# Nanobody designs against a core-binding domain protein

The target was a core-binding (CB) domain-containing protein from Pseudomonadota.

Target sequence: MTKQRLLDQVRDRIRTLHYSIRTEQAYVGWIKRFILYNNKKHPKDMGKLEIEAFLTHLAVKRNVSAGTQNQALNSILFLYRQVLNKGGRGVRSP

Starting nanobody, numbered sequentially along the chain: QVQLVETGGGLVQPGGSLRLSCTASGFTSDILMLTWYRQAPGKQRELVAVIGIVGNNTNYTDSVRGRFTISRDNTKNMVYLQMNSLKPEDTAVYYCNVLLSGSWGQGTQVTVSS

This is the structural model for those sequences.
Amino acid sequence: MTKQRLLDQVRDRIRTLHYSIRTEQAYVGWIKRFILYNNKKHPKDMGKLEIEAFLTHLAVKRNVSAGTQNQALNSILFLYRQVLNKGGRGVRSP
Amino acid sequence: QVQLVETGGGLVQPGGSLRLSCTASGFTSDILMLTWYRQAPGKQRELVAVIGIVGNNTNYTDSVRGRFTISRDNTKNMVYLQMNSLKPEDTAVYYCNVLLSGSWGQGTQVTVSS
């Protein structure tokens, strides 16, 4: 499964849940950054350590606020809980 | 609900050291980063240091790198901030926080003055 096909699944799920376009753009953006930070590794092959490393990077290198870190984490949790787990593929959330 | 209690602040001379402690309880998140922030009078809260719960990876804002050390006790849900070579610019109320927490503790005052 390519990263682009995964991001389309994220968009489709967000639209099914009737979230705003602003939320869609934020979530897709954060998920893409998370994947790119981890050398384009597929999220099904990542876990809590990769999420922790990404959030630490945001806090220190990008000096993002606590609220922005929460937005990033919520986007990543959405990916695992609503897209990967909802798809019935047996992917366990971190 | 998350409860955060910061201790260990005080008055210290420039070049001195302090060790701050944070007890965090009541959290239910599967993924936790423990973070120290500080807020000087009239300024916004700023990041100081972070520690990851799973990997115990640490990182610091540039202004404290090499002087401050964040650590945790895995058995006690305690987070520490060892502050060495303190400067007047480090004067602030220090807060710990847990990611996804909407709550802040009372903080602990650190004052670095001659």

All structures were modelled, and each mutation's effect on binding was computed rather than measured.

## Design 1: M33S

M33S, in the binder's CDR1, was predicted to bind worse than the starting baseline. The methionine had rested against target L55 and T56, whereas the mutant could not be placed reliably on the target. Serine was probably too short to cover that patch of helix, and the mutation was dropped.

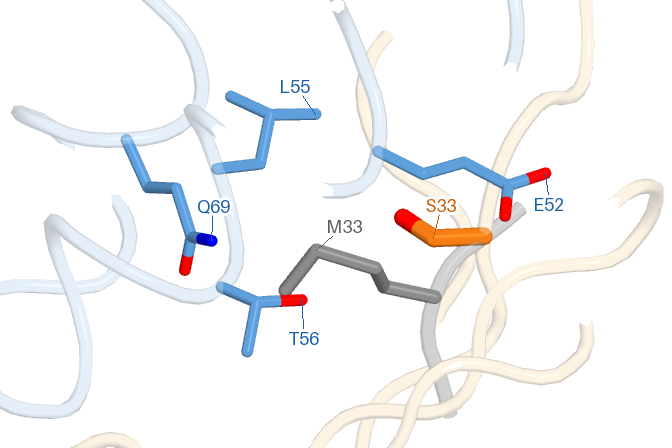
M33S near target E52, L55, T56 and Q69, with the old side chain gray, the new one orange and target residues blue. Here and below, any dashes link polar atoms that lie close in one sampled model; the text follows the consensus of the predictions, so the two can differ.

## Design 2: I31N/V50T/V54E/L99V

Predicted binding was weaker with I31N/V50T/V54E/L99V. In the baseline, binder I31 had contacted target K48 and I51, while V50 grazed T56 and V60. Binder V54 had lain against target K48, L49 and E52, and L99 against Q69, N70 and L73. No dependable binding geometry emerged for the mutant. A glutamate beside target E52 may have been repelled, but no mutation could be blamed individually, and none was kept.

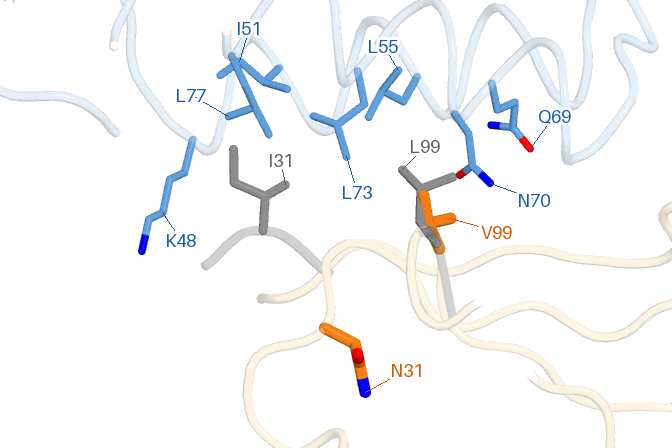
L99V and I31N laid onto the earlier pose, near target K48, I51, Q69, N70 and L73.

## Design 3: I31V

I31V in CDR1 was predicted to be harmless. The shorter side chain gave up isoleucine's contacts with target K48 and I51, but neighbouring binder L32 took them over, and binder Y37 came against target A66. That exchange may explain the even result. The baseline stayed unchanged.

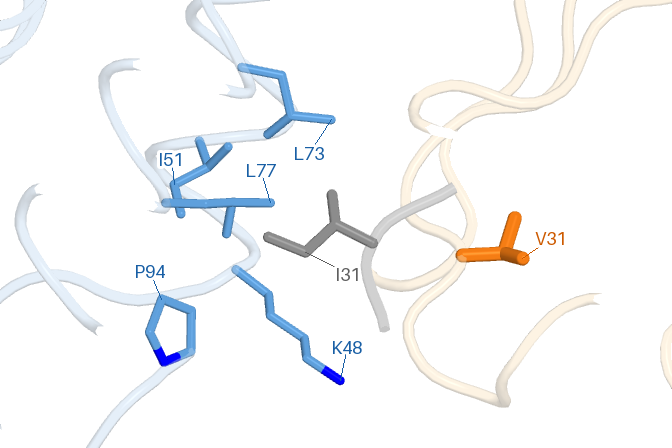
I31V with target K48, I51, L73, L77 and P94.

## Design 4: G52R

The CDR2 mutation G52R was predicted to be harmful. The glycine had only brushed target E52, and with arginine the model found no convincing placement. Although arginine can pair with glutamate, this position may have lacked room for it or needed glycine's backbone flexibility. Glycine was retained.

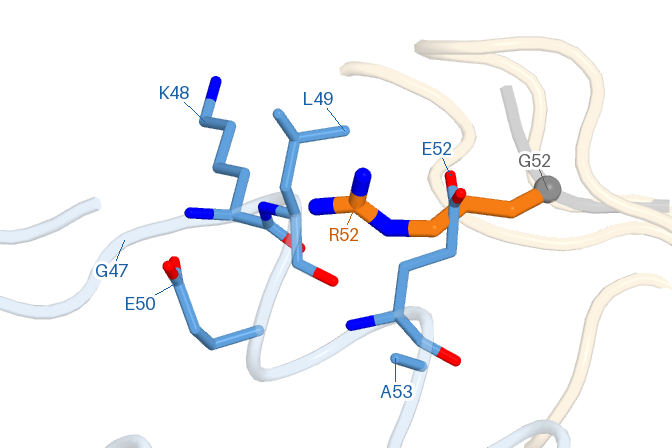
G52R laid onto the earlier pose, beside target K48, L49 and E52.

## Design 5: L99D

With L99D in CDR3, the nanobody was predicted to bind worse. Leucine had packed against target Q69, N70 and L73; the aspartate mutant had no trustworthy docked structure. Burying a charge beside the nonpolar L73 was probably costly, and the baseline stood.

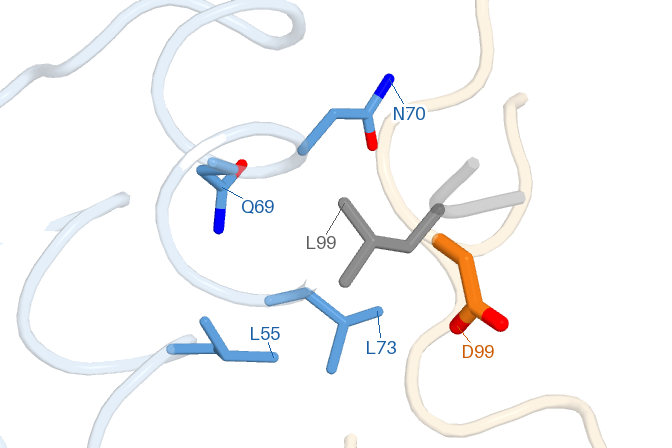
L99D laid onto the earlier pose, facing target L55, Q69, N70 and L73.

## Design 6: G55S

Predicted binding was stronger with G55S in CDR2. Glycine had offered target E52 only a backbone hydrogen bond. Serine kept it and added a side-chain bond, a plausible source of the gain because hydroxyls pair well with carboxylates. Elsewhere, binder L32 replaced I31 against target K48 and I51, and binder Y37 formed a hydrogen bond to target Q69. This design became the baseline.

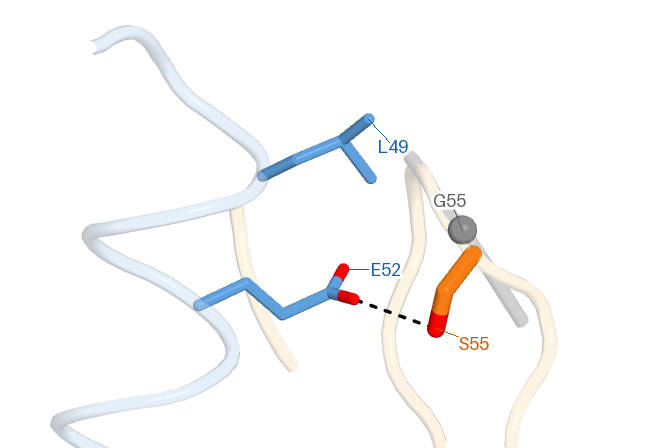
G55S beside target L49 and E52.

## Design 7: S29T

S29T in CDR1 left predicted binding about the same. Serine had skimmed target K48, and threonine instead skimmed target P94, suggesting a position at the rim of the interface. Binder V54 lost its backbone hydrogen bond to target E52 without an evident penalty. The mutation was not adopted.

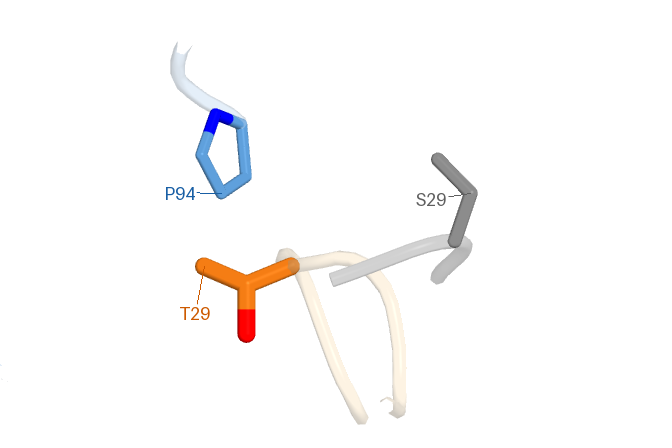
S29T near target P94, with the old binder laid onto the new pose.

## Design 8: S29Y/M33Y/V50N/S55N

The combination S29Y/M33Y/V50N/S55N was predicted to bind far worse. Binder S29 and V50 had made only glancing contacts, but M33 had covered target L55 and S55 had hydrogen-bonded to target E52. The mutant's position on the target was uncertain. Crowding by tyrosine or loss of the serine hydroxyl could have contributed, though the effects were inseparable. The whole set was discarded.

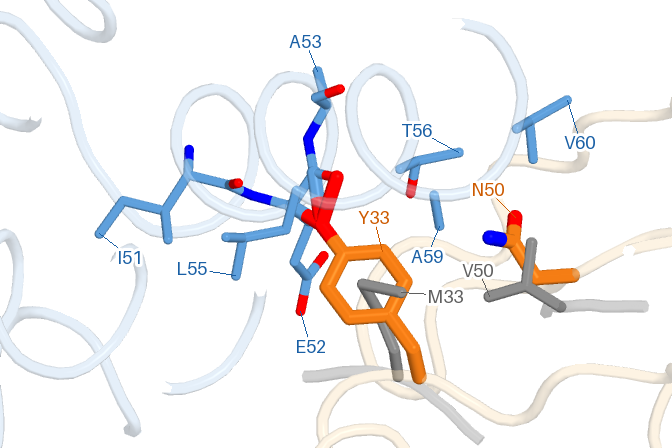
M33Y and V50N near target E52, L55, T56, A59 and V60.

## Design 9: M33R

M33R was predicted to be helpful. In this baseline, methionine had packed only against target L55. Arginine hydrogen-bonded to that residue's backbone and to target Q69, and also lay against T56. Its long stem and polar tip seemed well suited to a patch mixing nonpolar and polar groups. Binder L99 lost contact with target N70, and M33R joined G55S in the baseline.

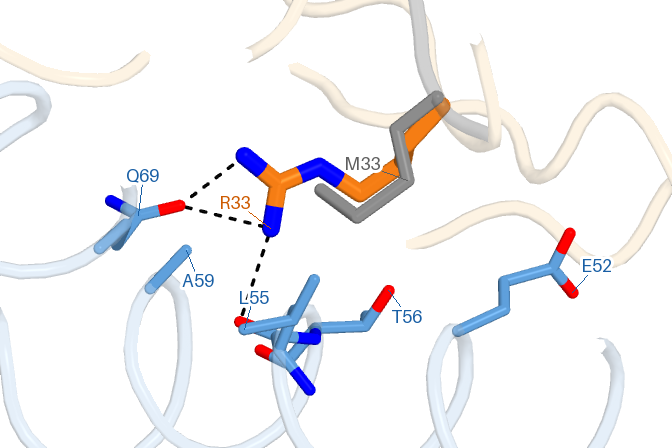
M33R among target E52, L55, T56, A59 and Q69.

## Design 10: S55T

The nanobody carrying S55T was predicted to bind worse. Threonine preserved serine's backbone and side-chain hydrogen bonds to target E52 and added packing against L49 and E52, so the contacts did not explain the result. Its branched side chain may have strained this part of CDR2. Serine stayed.

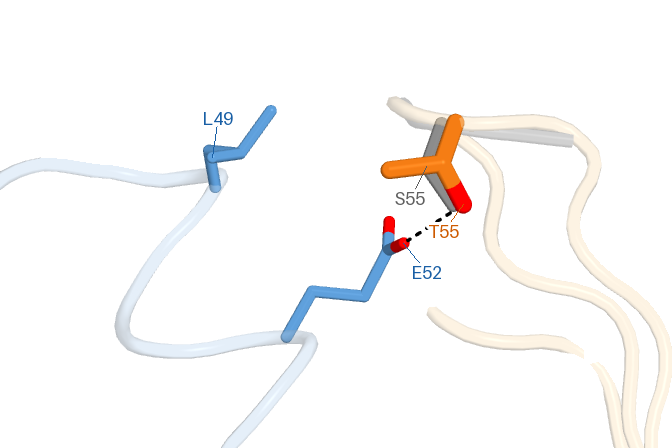
S55T next to target L49 and E52.

## Design 11: L99I

Predicted binding weakened with L99I. By now leucine sat against target L55 and L73, and isoleucine touched both of these as well as Q69 and N70. The contacts gave no reason for the decline, which showed that touching more of the target need not mean a better fit. The baseline was unchanged.

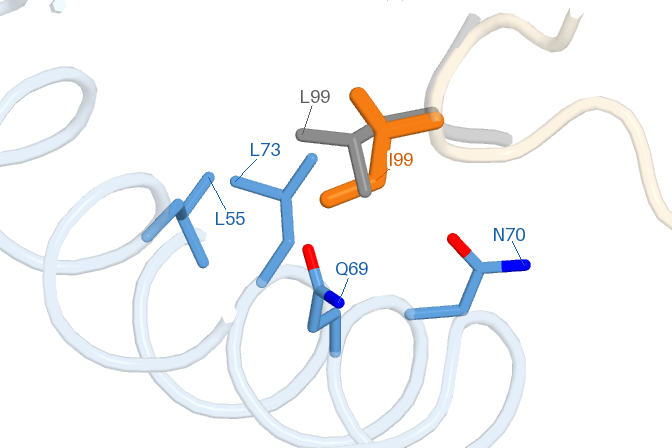
L99I facing target L55, Q69, N70 and L73.

## Design 12: S29A/V50P/V54P/S55L

For S29A/V50P/V54P/S55L, predicted binding was far weaker. Binder S29 and V50 had been marginal contacts, whereas V54 had packed against target L49 and E52, and both V54 and S55 had hydrogen-bonded to E52. No credible complex was obtained. Proline lacks a backbone NH and leucine lacks a hydroxyl, so the grip on E52 may have been dismantled, although no mutation was tested separately. None was carried forward.

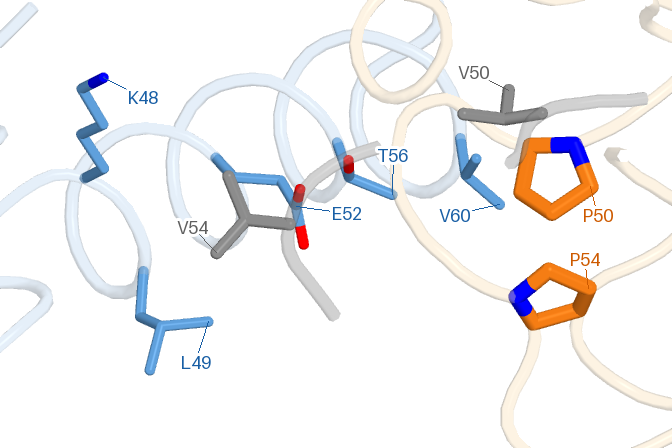
V54P and V50P laid onto the earlier pose, near target L49, E52, T56 and V60.

## Design 13: L100F

L100F in CDR3 was predicted to be harmful. Leucine had packed against target N70 and L73 while its backbone hydrogen-bonded to N70. Phenylalanine kept only the L73 contact. The bulky ring may have held the loop's backbone away from N70, and the mutation was set aside.

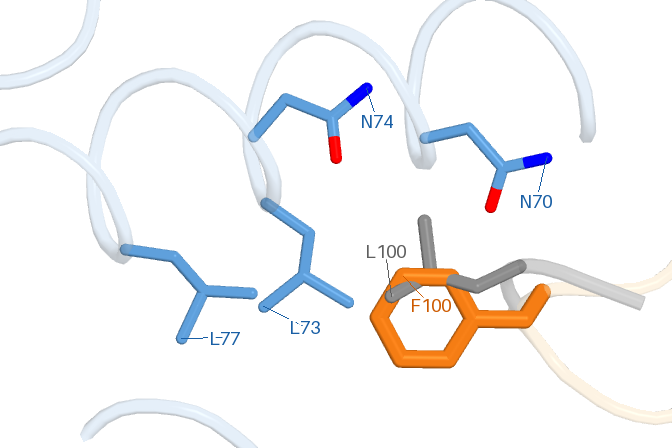
L100F near target N70, L73, N74 and L77.

## Design 14: I53L

With I53L in CDR2, the design was predicted to bind better. Both residues engaged target E52 through a backbone hydrogen bond alone, so the contacts offered no explanation. Leucine may have let the loop settle more comfortably. I53L was added to the baseline.

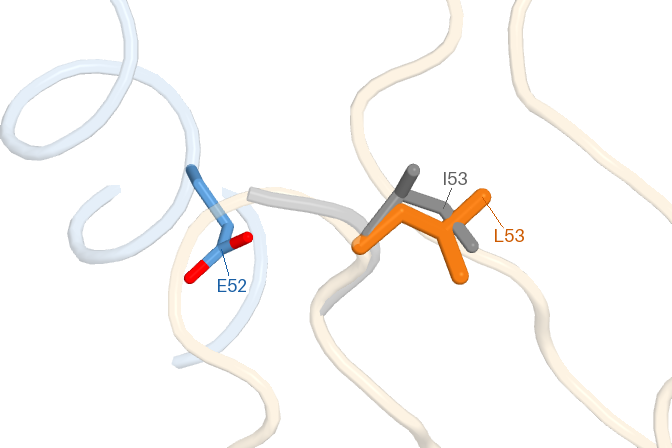
I53L beside target E52.

## Design 15: I31S/V54I/L99V/L100G

Together, I31S/V54I/L99V/L100G were predicted to be helpful. Binder position 31 had no stable target contact before or after. Like valine, I54 packed against target K48 and L49 and kept the backbone bond to E52, though it no longer packed on E52. Binder V99 retained target L55 but released Q69 and L73, while G100 shed leucine's packing on N70 and L73 and kept the backbone bond to N70.

Elsewhere, binder S29 gained a hydrogen bond to target K48, binder R33 traded packing on target T56 for a hydrogen bond, and binder V50 settled against target V60. A slimmer CDR3 may have allowed the nanobody to seat differently, but no single mutation could be credited. All four entered the baseline.

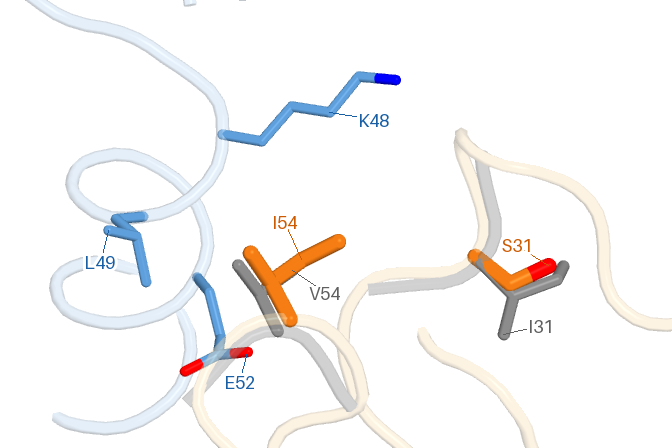
V54I and I31S with target K48, L49 and E52.

## Design 16: R33L

R33L was predicted to bind about as well as the baseline. Arginine's hydrogen bonds to target T56, Q69 and the L55 backbone gave way to leucine packing on L55. Binder S29 and D30 lost a hydrogen bond and a salt bridge, respectively, to target K48, and binder S101 lost its backbone bond to target N70. New packing of binder D30, Y37 and V99 against target L77, A66 and L73, respectively, may have compensated. Arginine was retained.

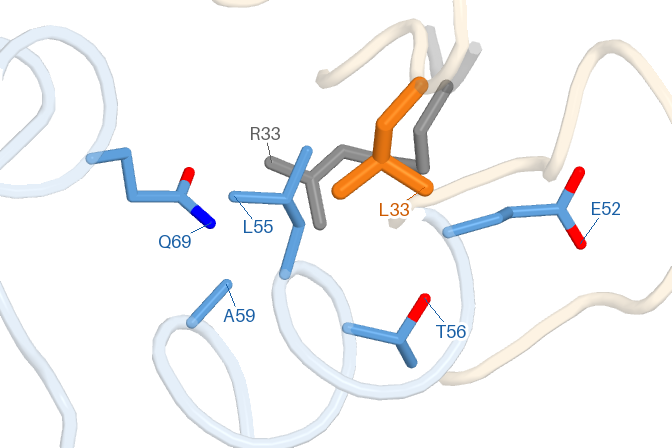
R33L among target E52, L55, T56, A59 and Q69.

## Design 17: V99P

Predicted binding was far weaker with V99P. Proline still touched target L55, as valine had. Binder S29 and D30 lost their polar links to target K48, and binder R33 lost its hydrogen bond to target T56. Binder D30 gained packing on target L77, and binder R33 on L55 and T56. Similar losses had been tolerated in design 16, so proline's constrained backbone seemed a likelier cause. Valine stayed.

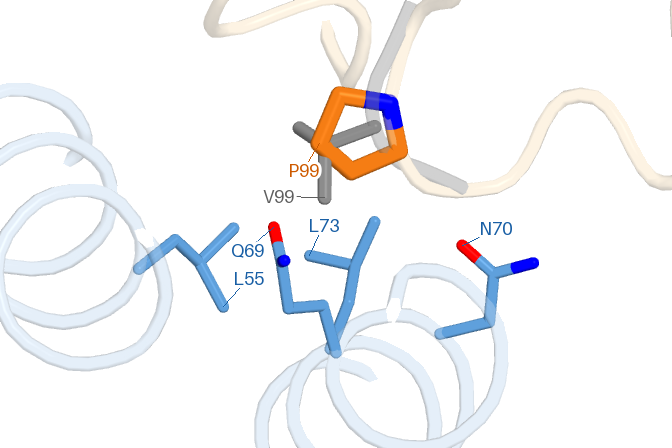
V99P facing target L55, Q69, N70 and L73.

## Design 18: S29E

S29E was predicted to be harmless. Glutamate kept serine's backbone hydrogen bond to target K48 but lost the side-chain bond and formed no salt bridge, despite the opposite charges. Binder R33 also lost its hydrogen bond to target T56. Neither lost bond appeared essential, and the baseline was kept.

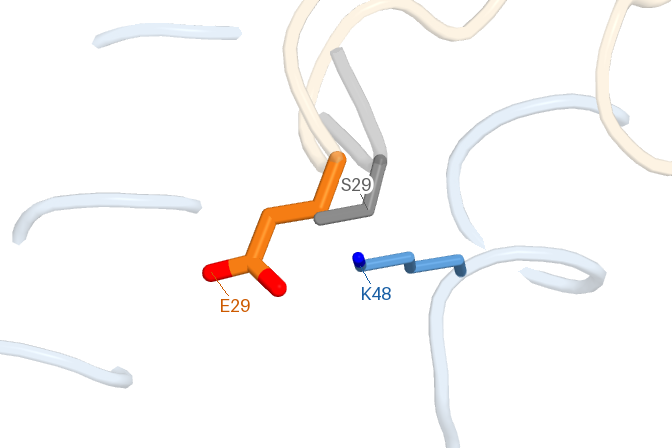
S29E beside target K48.

## The best design and what the target favors

Design 15 was the best overall, carrying I31S/M33R/I53L/V54I/G55S/L99V/L100G. It was predicted to bind far better than the starting nanobody, with a confidently modelled interface.

Final sequence: QVQLVETGGGLVQPGGSLRLSCTASGFTSDSLRLTWYRQAPGKQRELVAVIGLISNNTNYTDSVRGRFTISRDNTKNMVYLQMNSLKPEDTAVYYCNVVGSGSWGQGTQVTVSS

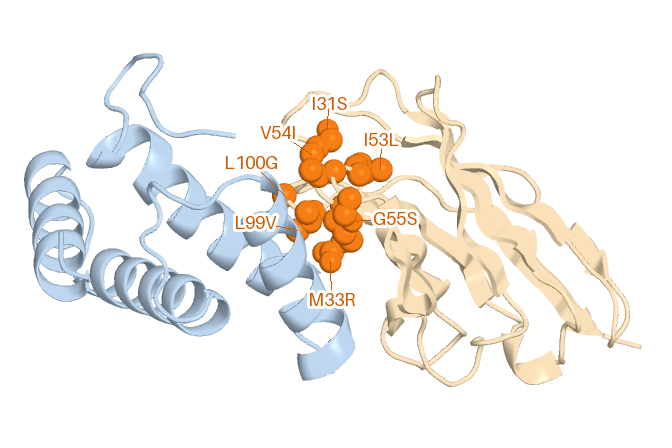
The final complex, with the target pale blue, the binder pale orange and side chains that differ from the start as orange spheres.

The predictions favored a CDR2 that held target E52 through the backbone of binder residues 53 to 55. Glycine at 52, leucine at 53 and serine at 55 suited this loop, with valine or isoleucine at 54 covering target L49. At binder position 33, they favored a side chain able to reach target L55, either arginine with hydrogen bonds or leucine with packing.

In CDR3, the favored design placed a small nonpolar valine at 99 against target L55 and used the backbones of G100 and S101 to engage target N70. Binder L32 covered target K48 and I51, while binder L47, V50, N59 and W104 packed along target A59, V60 and A66. Binder positions 29 and 31 were more forgiving, and the polar links to target K48 appeared replaceable.

The predictions argued against serine at binder position 33, arginine at 52, threonine at 55, aspartate, isoleucine or proline at 99, and phenylalanine at 100. Overall, they favored side chains that left room for the loop backbones to reach target E52 and N70, and did not reward extra bulk or contact for its own sake.